# Shaping a minibinder against Methanothrix FecC

Target sequence: MVQIDPDVILQSEPSTKNYTEDELAQLRDEIMSRPELQSAKAVEDGRVFVMSGKITSGIRAIVGELYLAKWLHPQRFEDVDPDVVHRELIDKFYGLELEGAYAFPSSSFLDMEIE

Starting binder, 94 residues: LHLKELLEYYKKKAETEKDEKKRKKYLEIYEFIKKYSNLKFLKEVLSEPIYILDENGNLLTYKEEEQYIKDNMDEFYKKYEEDINFDDDFDLLP

Predicted complex (target, then binder):
Amino acid sequence: MVQIDPDVILQSEPSTKNYTEDELAQLRDEIMSRPELQSAKAVEDGRVFVMSGKITSGIRAIVGELYLAKWLHPQRFEDVDPDVVHRELIDKFYGLELEGAYAFPSSSFLDMEIE
Amino acid sequence: LHLKELLEYYKKKAETEKDEKKRKKYLEIYEFIKKYSNLKFLKEVLSEPIYILDENGNLLTYKEEEQYIKDNMDEFYKKYEEDINFDDDFDLLP
């Protein structure tokens, strides 16, 4: 049986749950630790991402697309901050301050040079 | 993620909606998404195969999900209209 060797893995979380950034980071770490995925190119290269279902579809889908673009091509989207776009959307159309976390790695985490 | 279909949906809603308040809201949504969506660059950037890990641990291709959405657009877009706040009720997000 031919095994799938994914280049990029995205885990979408249910849209009904709210998350903290630490909870999303833990979910990514759990995927990175799965024995059956240890030889996958996505895991070896660290191209494993987590995204809330709240931004994968509907009006907020533009936010999810910007996260994917920034994750896969950070230099081409260096001047785009998906967290800022998300806050602007929620303020403009719902009149609220954005709370919680919706993607990991987040924009602020990606701006940190920790290696 | 299906930004082209989403843009077409809200453009059509803005063109056909008879209630001026709703029509204006649909246009504002369309303009917001279009502002941040450079479909040329996004299409180029997202040409890589992306695999979605479902809750049971199965890997699905992003292309398979897109085709399902295209085949069931009316059903999916009912959900999107339920998310839009046309009144001043802002309790629906968090």

The target is the iron(III) dicitrate transport system permease protein FecC from Methanothrix, or possibly one domain of it. Every structure and outcome here is computed, and none comes from a binding experiment.

In the starting complex, the binder's N-terminus lies against the target stretch from Thr56 to Glu65. Its second helix lays Phe32 and Tyr36 across a largely hydrophobic target surface that includes Ile62, Val85, Leu89 and Phe93. A long loop then passes target Arg76 and Phe77 and leads into a strand that pairs with target Val8 and Leu10. Each round edits the baseline, the best binder so far, and edits carry forward only when they improve on it.

## The strand entrance and the second helix

Round 1 makes P49D, and predicted affinity is about the same. Binder Pro49, just before the paired strand, only grazes target Asp7 and Val8. Aspartate adds a backbone hydrogen bond to Val8 but brings a negative charge beside Asp7, so the two effects may cancel.

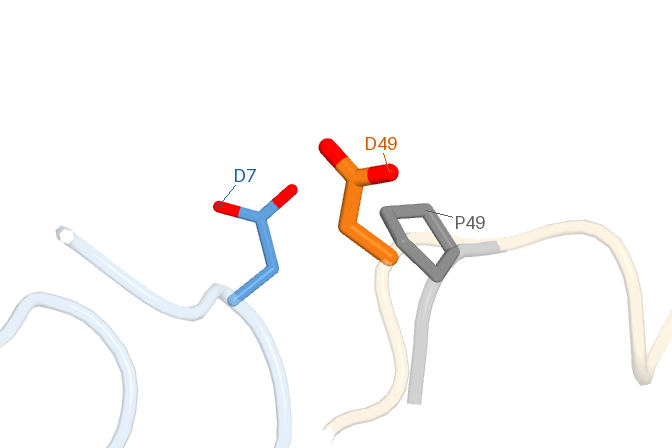
P49D beside target Asp7, with the old side chain in gray, the new one in orange and the target in blue. Here and below, any dashes link polar atoms that lie close in one sampled model; some don't hold up in repeat predictions, and the text doesn't count them.

Round 2 combines F32W and V45L, for a predicted loss. Tryptophan keeps the phenylalanine's contacts with target Val85, Glu88, Leu89 and Phe93, reaches Ile62 and Lys92, and hydrogen-bonds to Glu88. In the loop, leucine trades target Ala69 for Leu72, while binder Tyr62 loses its hydrogen bond to target Glu65. Either larger side chain may fit less comfortably despite its new neighbors.

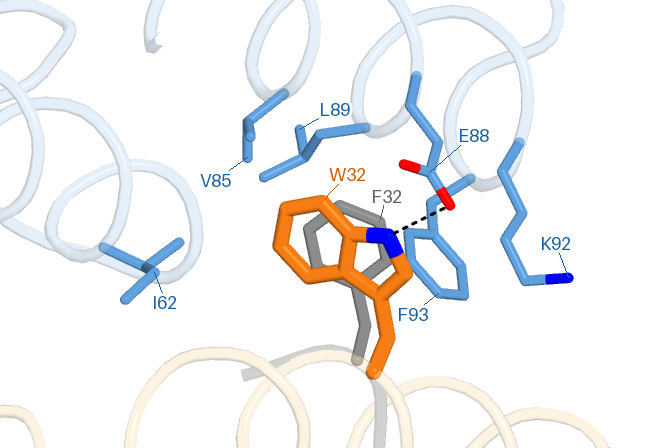
F32W among target Ile62, Val85, Glu88, Leu89, Lys92 and Phe93.

Round 3 introduces Y10L, F32M, Y36I and L59V, and the result is expected to be a much weaker binder. No reliable pose emerges. Three aromatic rings go at once, including the two that cover target Val85 and Glu88, and isoleucine cannot replace the hydrogen bond from binder Tyr36 to that glutamate. Stripping the second helix is a plausible cause, though no edit is isolated.

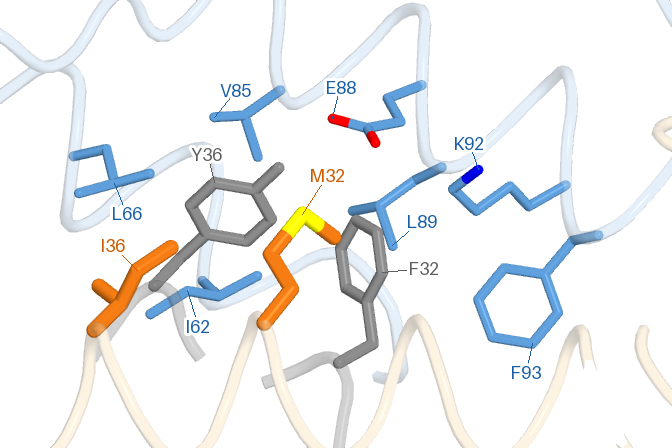
F32M and Y36I with target Ile62, Leu66, Val85, Glu88, Leu89, Lys92 and Phe93.

Round 4 tests F32Y alone, which is predicted to diminish binding. Like tryptophan, tyrosine hydrogen-bonds to target Glu88 and reaches Ile62 and Lys92, but it gives up packing against Val85 and Glu88. I infer that a polar group on this ring does not repay the cost of shedding water or disturbing the fit.

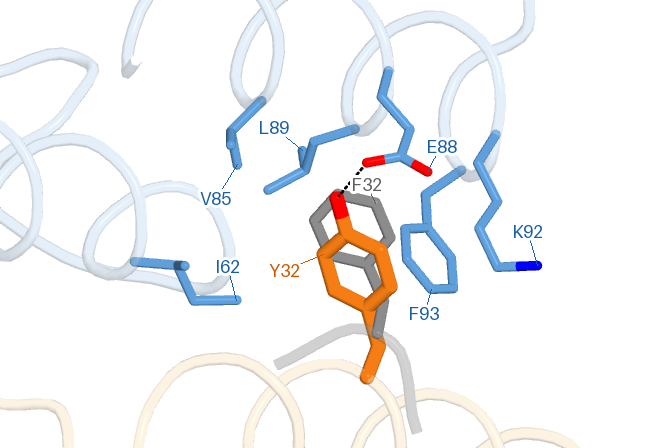
F32Y among target Ile62, Val85, Glu88, Leu89, Lys92 and Phe93.

## The long loop, the strand and the flanking helices

Round 5 puts K40P into the long loop, with a neutral predicted effect. The lysine has no lasting contact, and proline merely brushes target Phe77, so neither seems to contribute much.

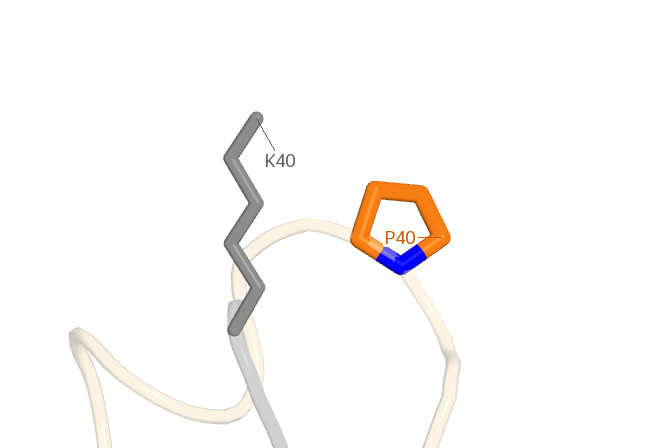
K40P, with the old binder laid onto the new pose and no target residue near enough to draw.

Round 6 pairs L6A with Y51S and leaves predicted affinity essentially unchanged. Serine loses the tyrosine's packing against target Ile4 and Pro6 but keeps the backbone hydrogen bonds to Val8 and Leu10, which need no ring. In the first helix, alanine draws back from target Gly58, while binder His2 gains contacts with target Thr56 and Ser57. Gains and losses may balance.

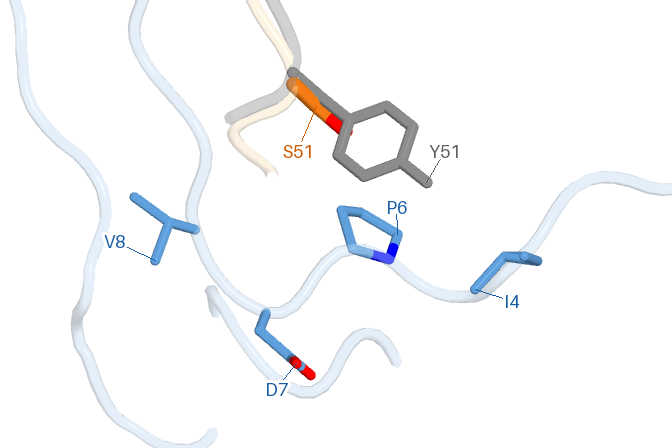
Y51S beside target Ile4, Pro6, Asp7 and Val8.

Round 7, D83E with F90I, brings no clear predicted gain or loss. From the third helix, the longer glutamate reaches the backbone of target Ile59. From the fourth, isoleucine settles against target Tyr94, Gly95 and Leu96, where phenylalanine had no steady partner. These added contacts appear to buy little.

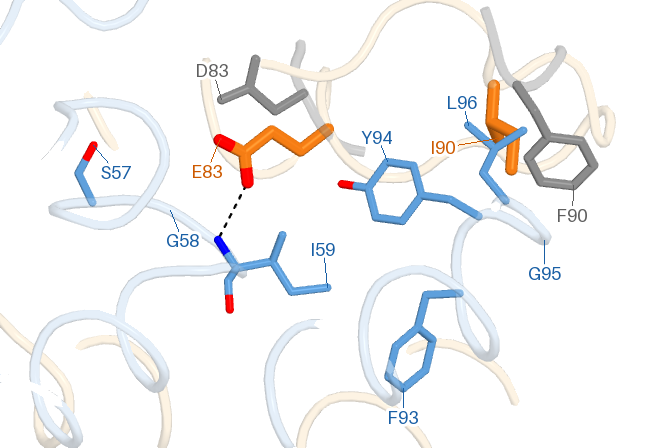
D83E and F90I with target Ser57 to Ile59 and Phe93 to Leu96.

Round 8 makes L1V, F32M, L46F and F90P, and predicted affinity is lower. The pose is too uncertain to read. The edits replace side chains that rested on target Thr56, Phe93 and Leu68, among others, and put proline into the binder's fourth helix, where it could break backbone hydrogen bonding. Any of these might contribute. The starting design remains the baseline.

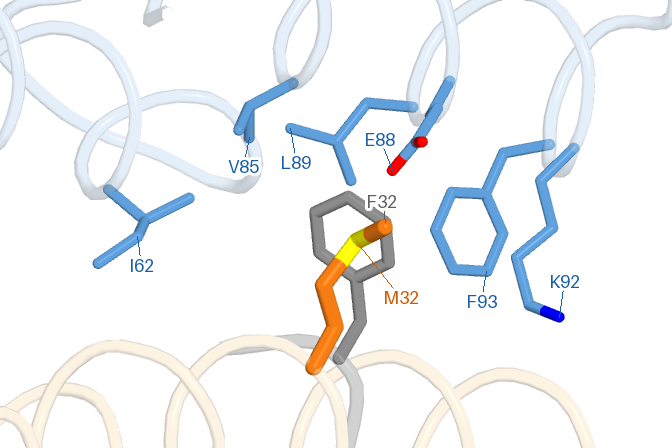
F32M with target Ile62, Val85, Glu88, Leu89, Lys92 and Phe93.

Round 9 joins L6A to S47K and is predicted to boost binding, so both enter the baseline. Alanine only skims target Gly58 and Ala61, and binder His2 again gains a backbone hydrogen bond with target Thr56, perhaps because the smaller side chain lets the N-terminus settle. Loop position 47 has no steady contact before or after. Since the His2 contact also appears in round 6, the contacts alone do not explain the gain.

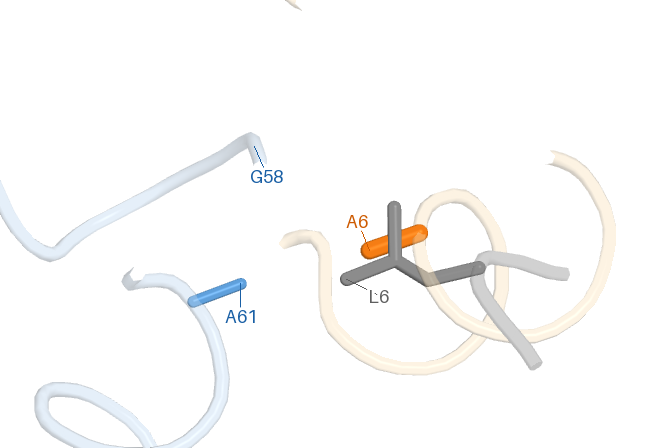
L6A beside target Gly58 and Ala61.

Round 10 brings F41Y, L46K, P49D and E55D. The predicted effect is positive, and all four carry forward. Tyrosine keeps the ring against target Arg76 and Phe77, position 46 stays marginal, and the aspartates sit near like charges, target Asp7 and Glu13. The more suggestive changes are indirect: binder Lys47 now forms a salt bridge with target Glu65, and binder Leu1 gains a backbone hydrogen bond with target Ala61. No single edit can take the credit.

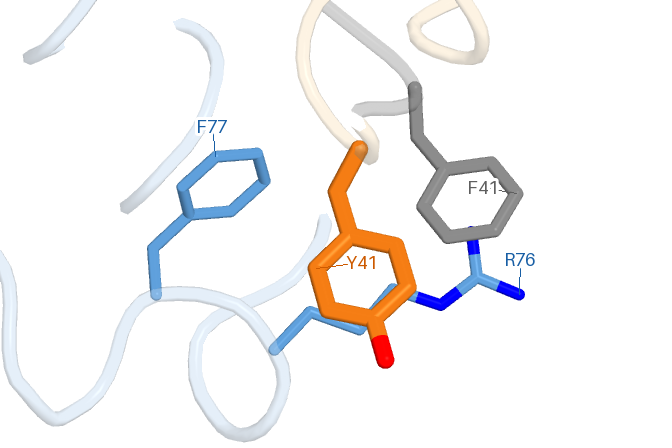
F41Y beside target Arg76 and Phe77.

Round 11 reverses two of those edits with Y41F and D49P, and predicted affinity hardly moves. Phenylalanine retains only a glancing contact with target Arg76, while proline removes the charge beside target Asp7. This points toward L46K or E55D as the source of the previous gain, although their own contacts offer little explanation. The baseline keeps Tyr41 and Asp49.

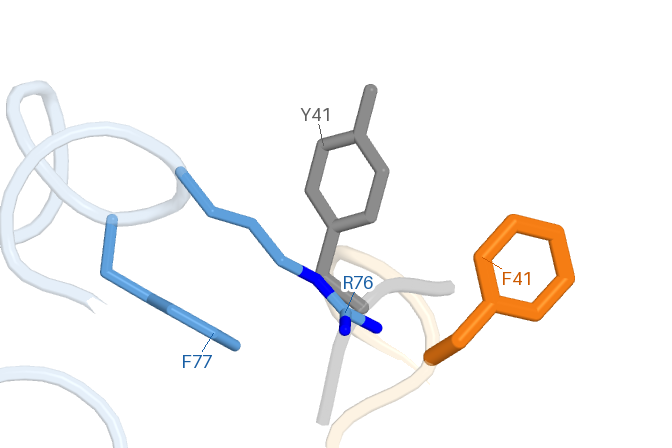
Y41F beside target Arg76 and Phe77.

## Around the target's Ile62 helix

Round 12 makes the single edit I33L, giving what is expected to be a stronger binder and the new baseline. This second-helix side chain moves from target Ile59 to Ile62, with no other contact changes. Leucine has the same size but branches farther from the backbone and generally suits helices better, so either fit or helix stability could account for the gain.

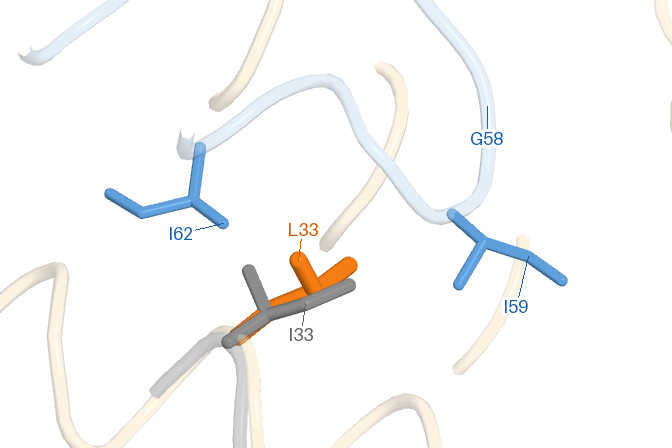
I33L with target Gly58, Ile59 and Ile62.

Round 13 couples L42A with D49P, and the predicted loss is large. Binder Leu42 reaches from the long loop to target Glu65, Leu66 and Phe77, whereas alanine scarcely reaches Glu65. Its loop neighbors Tyr41 and Val45 also lose contact with target Arg76 and His73, respectively. Swaps at position 49 made little difference in rounds 1 and 11, so the likelier cause is removal of a hydrophobic anchor at 42.

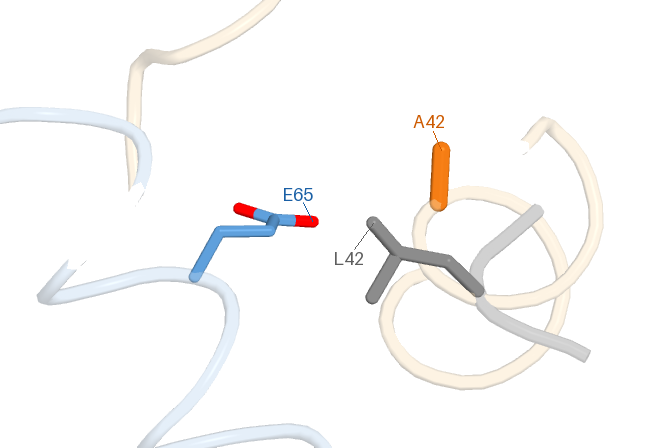
L42A near target Glu65, with the old binder laid onto the new pose.

Round 14 tries L33F and Y80T, with a negative predicted effect. Phenylalanine touches both target Ile59 and Ile62. In the third helix, threonine cannot reproduce the tyrosine's hydrogen bond to the backbone of target Gly53 or its packing over Ser57 and Gly58. Losing that reach may be the cost, though crowding at binder position 33 is also possible.

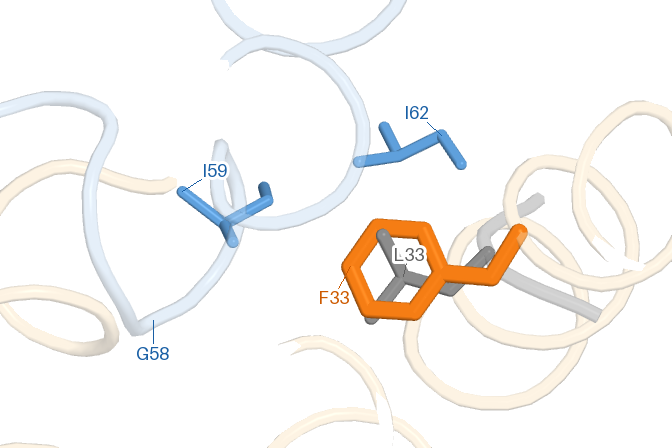
L33F with target Gly58, Ile59 and Ile62.

## The helical faces and the edges of the site

Round 15 reverses a charge with K79D, and predicted binding stays about level. Neither residue holds a contact from this third-helix position, which probably explains the tolerance. Binder Tyr10 and Tyr77 gain hydrogen bonds to the target backbone without evident benefit.

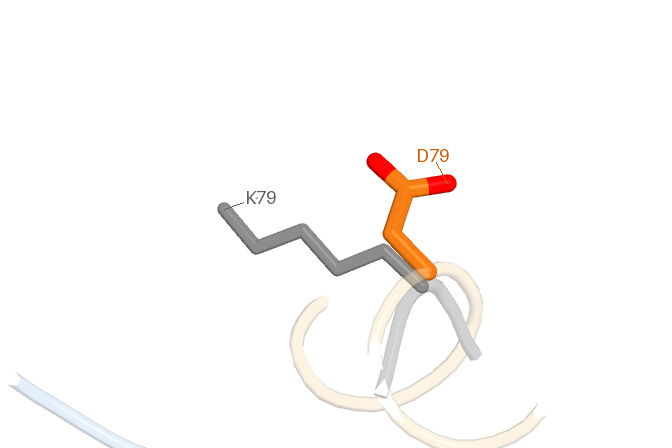
K79D, with no target residue near enough to draw.

Round 16 alters the second helix with E28V and F32I, and is predicted to diminish binding. Valine loses the glutamate's contact with target Phe93. Isoleucine keeps Phe93 but no longer reaches target Glu88, Leu89 or Lys92. A short, branched side chain seems unable to span this surface as phenylalanine does, although the two edits cannot be separated.

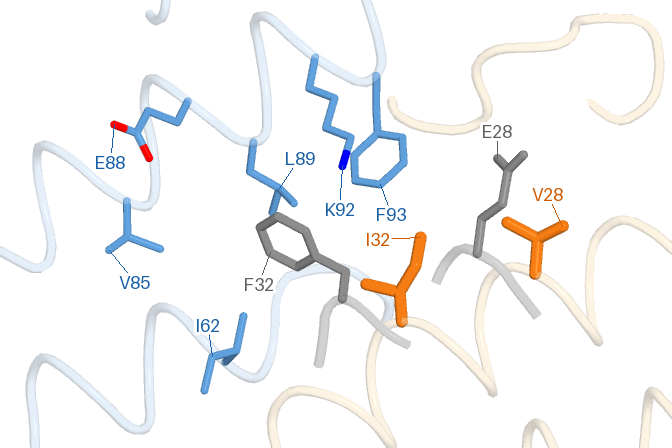
F32I and E28V with target Ile62, Val85, Glu88, Leu89, Lys92 and Phe93.

Round 17 places Y51M in the paired strand, with little predicted effect. Methionine preserves both the packing against target Ile4 and Pro6 and the backbone hydrogen bonds to Val8 and Leu10. Together with the earlier serine, this suggests that the backbone matters more here than the ring.

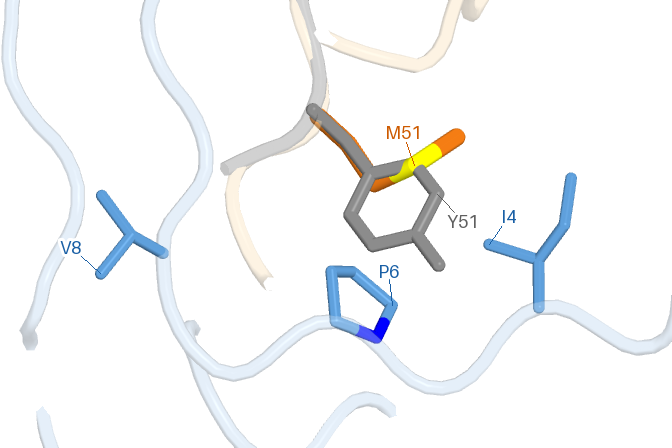
Y51M beside target Ile4, Pro6 and Val8.

Round 18 repeats K40P on the current baseline, and predicted affinity is again much the same. Lysine and proline each just graze target Phe77, and the loop appears to accept the stiffer backbone without profiting from it.

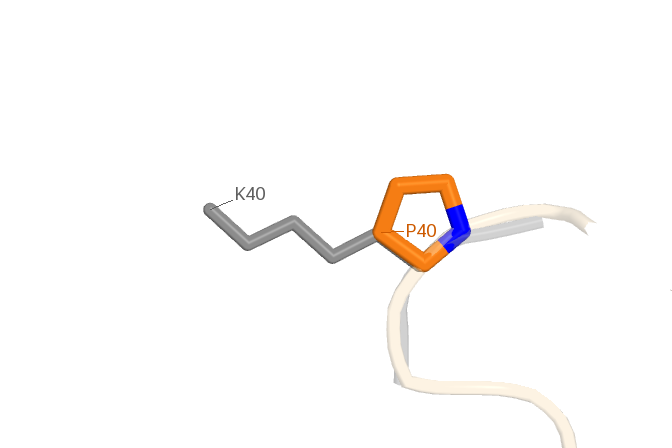
K40P, with no target residue close enough to show.

Round 19 makes L1Y, I29M, I52Y and N85H, and predicted affinity is far lower. Binder Leu1 had nestled against target Leu10 and Thr56, with backbone hydrogen bonds to Thr56 and Ala61; tyrosine loses all of this and only brushes target Glu65. Methionine still meets target Ile59 and Phe93, the new strand tyrosine rests on target Leu10, and binder position 85 remains free of steady contact. The dislodged N-terminus is the leading suspect, though it is not tested alone.

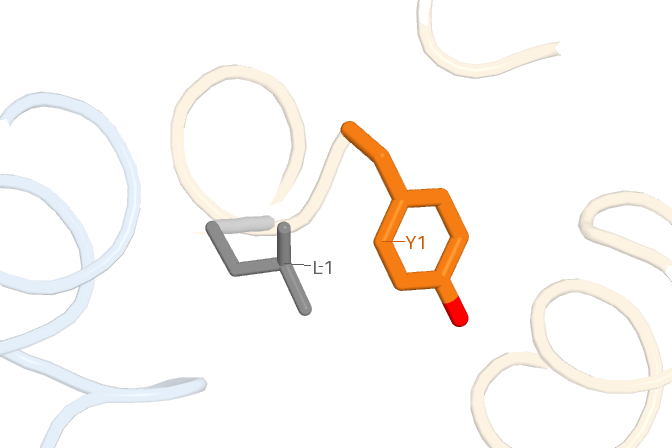
L1Y, with the old binder laid onto the new pose and no target residue near enough to draw.

## The whole interface

The best design is the baseline from round 12, carrying L6A, I33L, F41Y, L46K, S47K, P49D and E55D. It is expected to be a much stronger binder than the starting design, and its interface is modelled with confidence.

Final sequence: LHLKEALEYYKKKAETEKDEKKRKKYLEIYEFLKKYSNLKYLKEVKKEDIYILDDNGNLLTYKEEEQYIKDNMDEFYKKYEEDINFDDDFDLLP

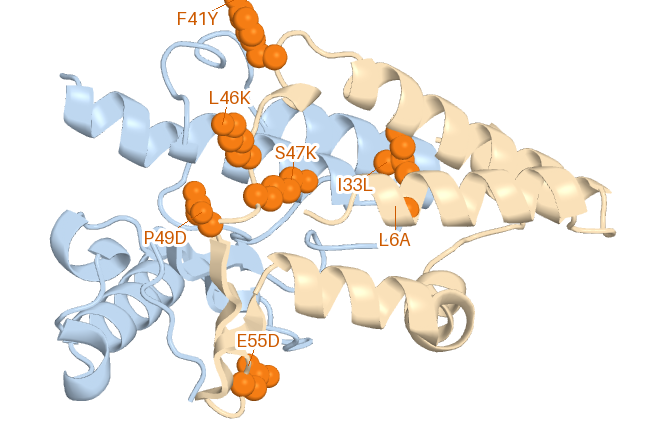
The final complex, with the target in pale blue, the binder in pale orange and side chains that differ from the start as orange spheres.

The predictions favor a second helix with closely fitted hydrophobic side chains. Binder Phe32 covers target Leu89 and Phe93, binder Leu33 meets target Ile62, and binder Lys35 and Tyr36 give target Glu88 its polar partners. Every design that replaces Phe32 has lower predicted affinity, though only tyrosine is tested alone.

In the long loop, they favor leucine at 42 against target Leu66 and Phe77, and the best design places Lys47 opposite target Glu65 and Glu44 opposite target Arg76. Near target Thr56 to Gly58, the preferred binder has leucine at 1, a small residue at 6 and tyrosine at 80, all judged from combined edits. The strand keeps its backbone paired with target Val8 and Leu10, while binder positions 40, 49, 51 and 79 tolerate the alternatives tried.

The predictions argue against shrinking the apparent anchors at binder positions 42 and 80, putting a bulky ring at 1, or adding size or polarity at 32. An extra hydrogen bond or contact is not enough on its own to raise predicted affinity for this target.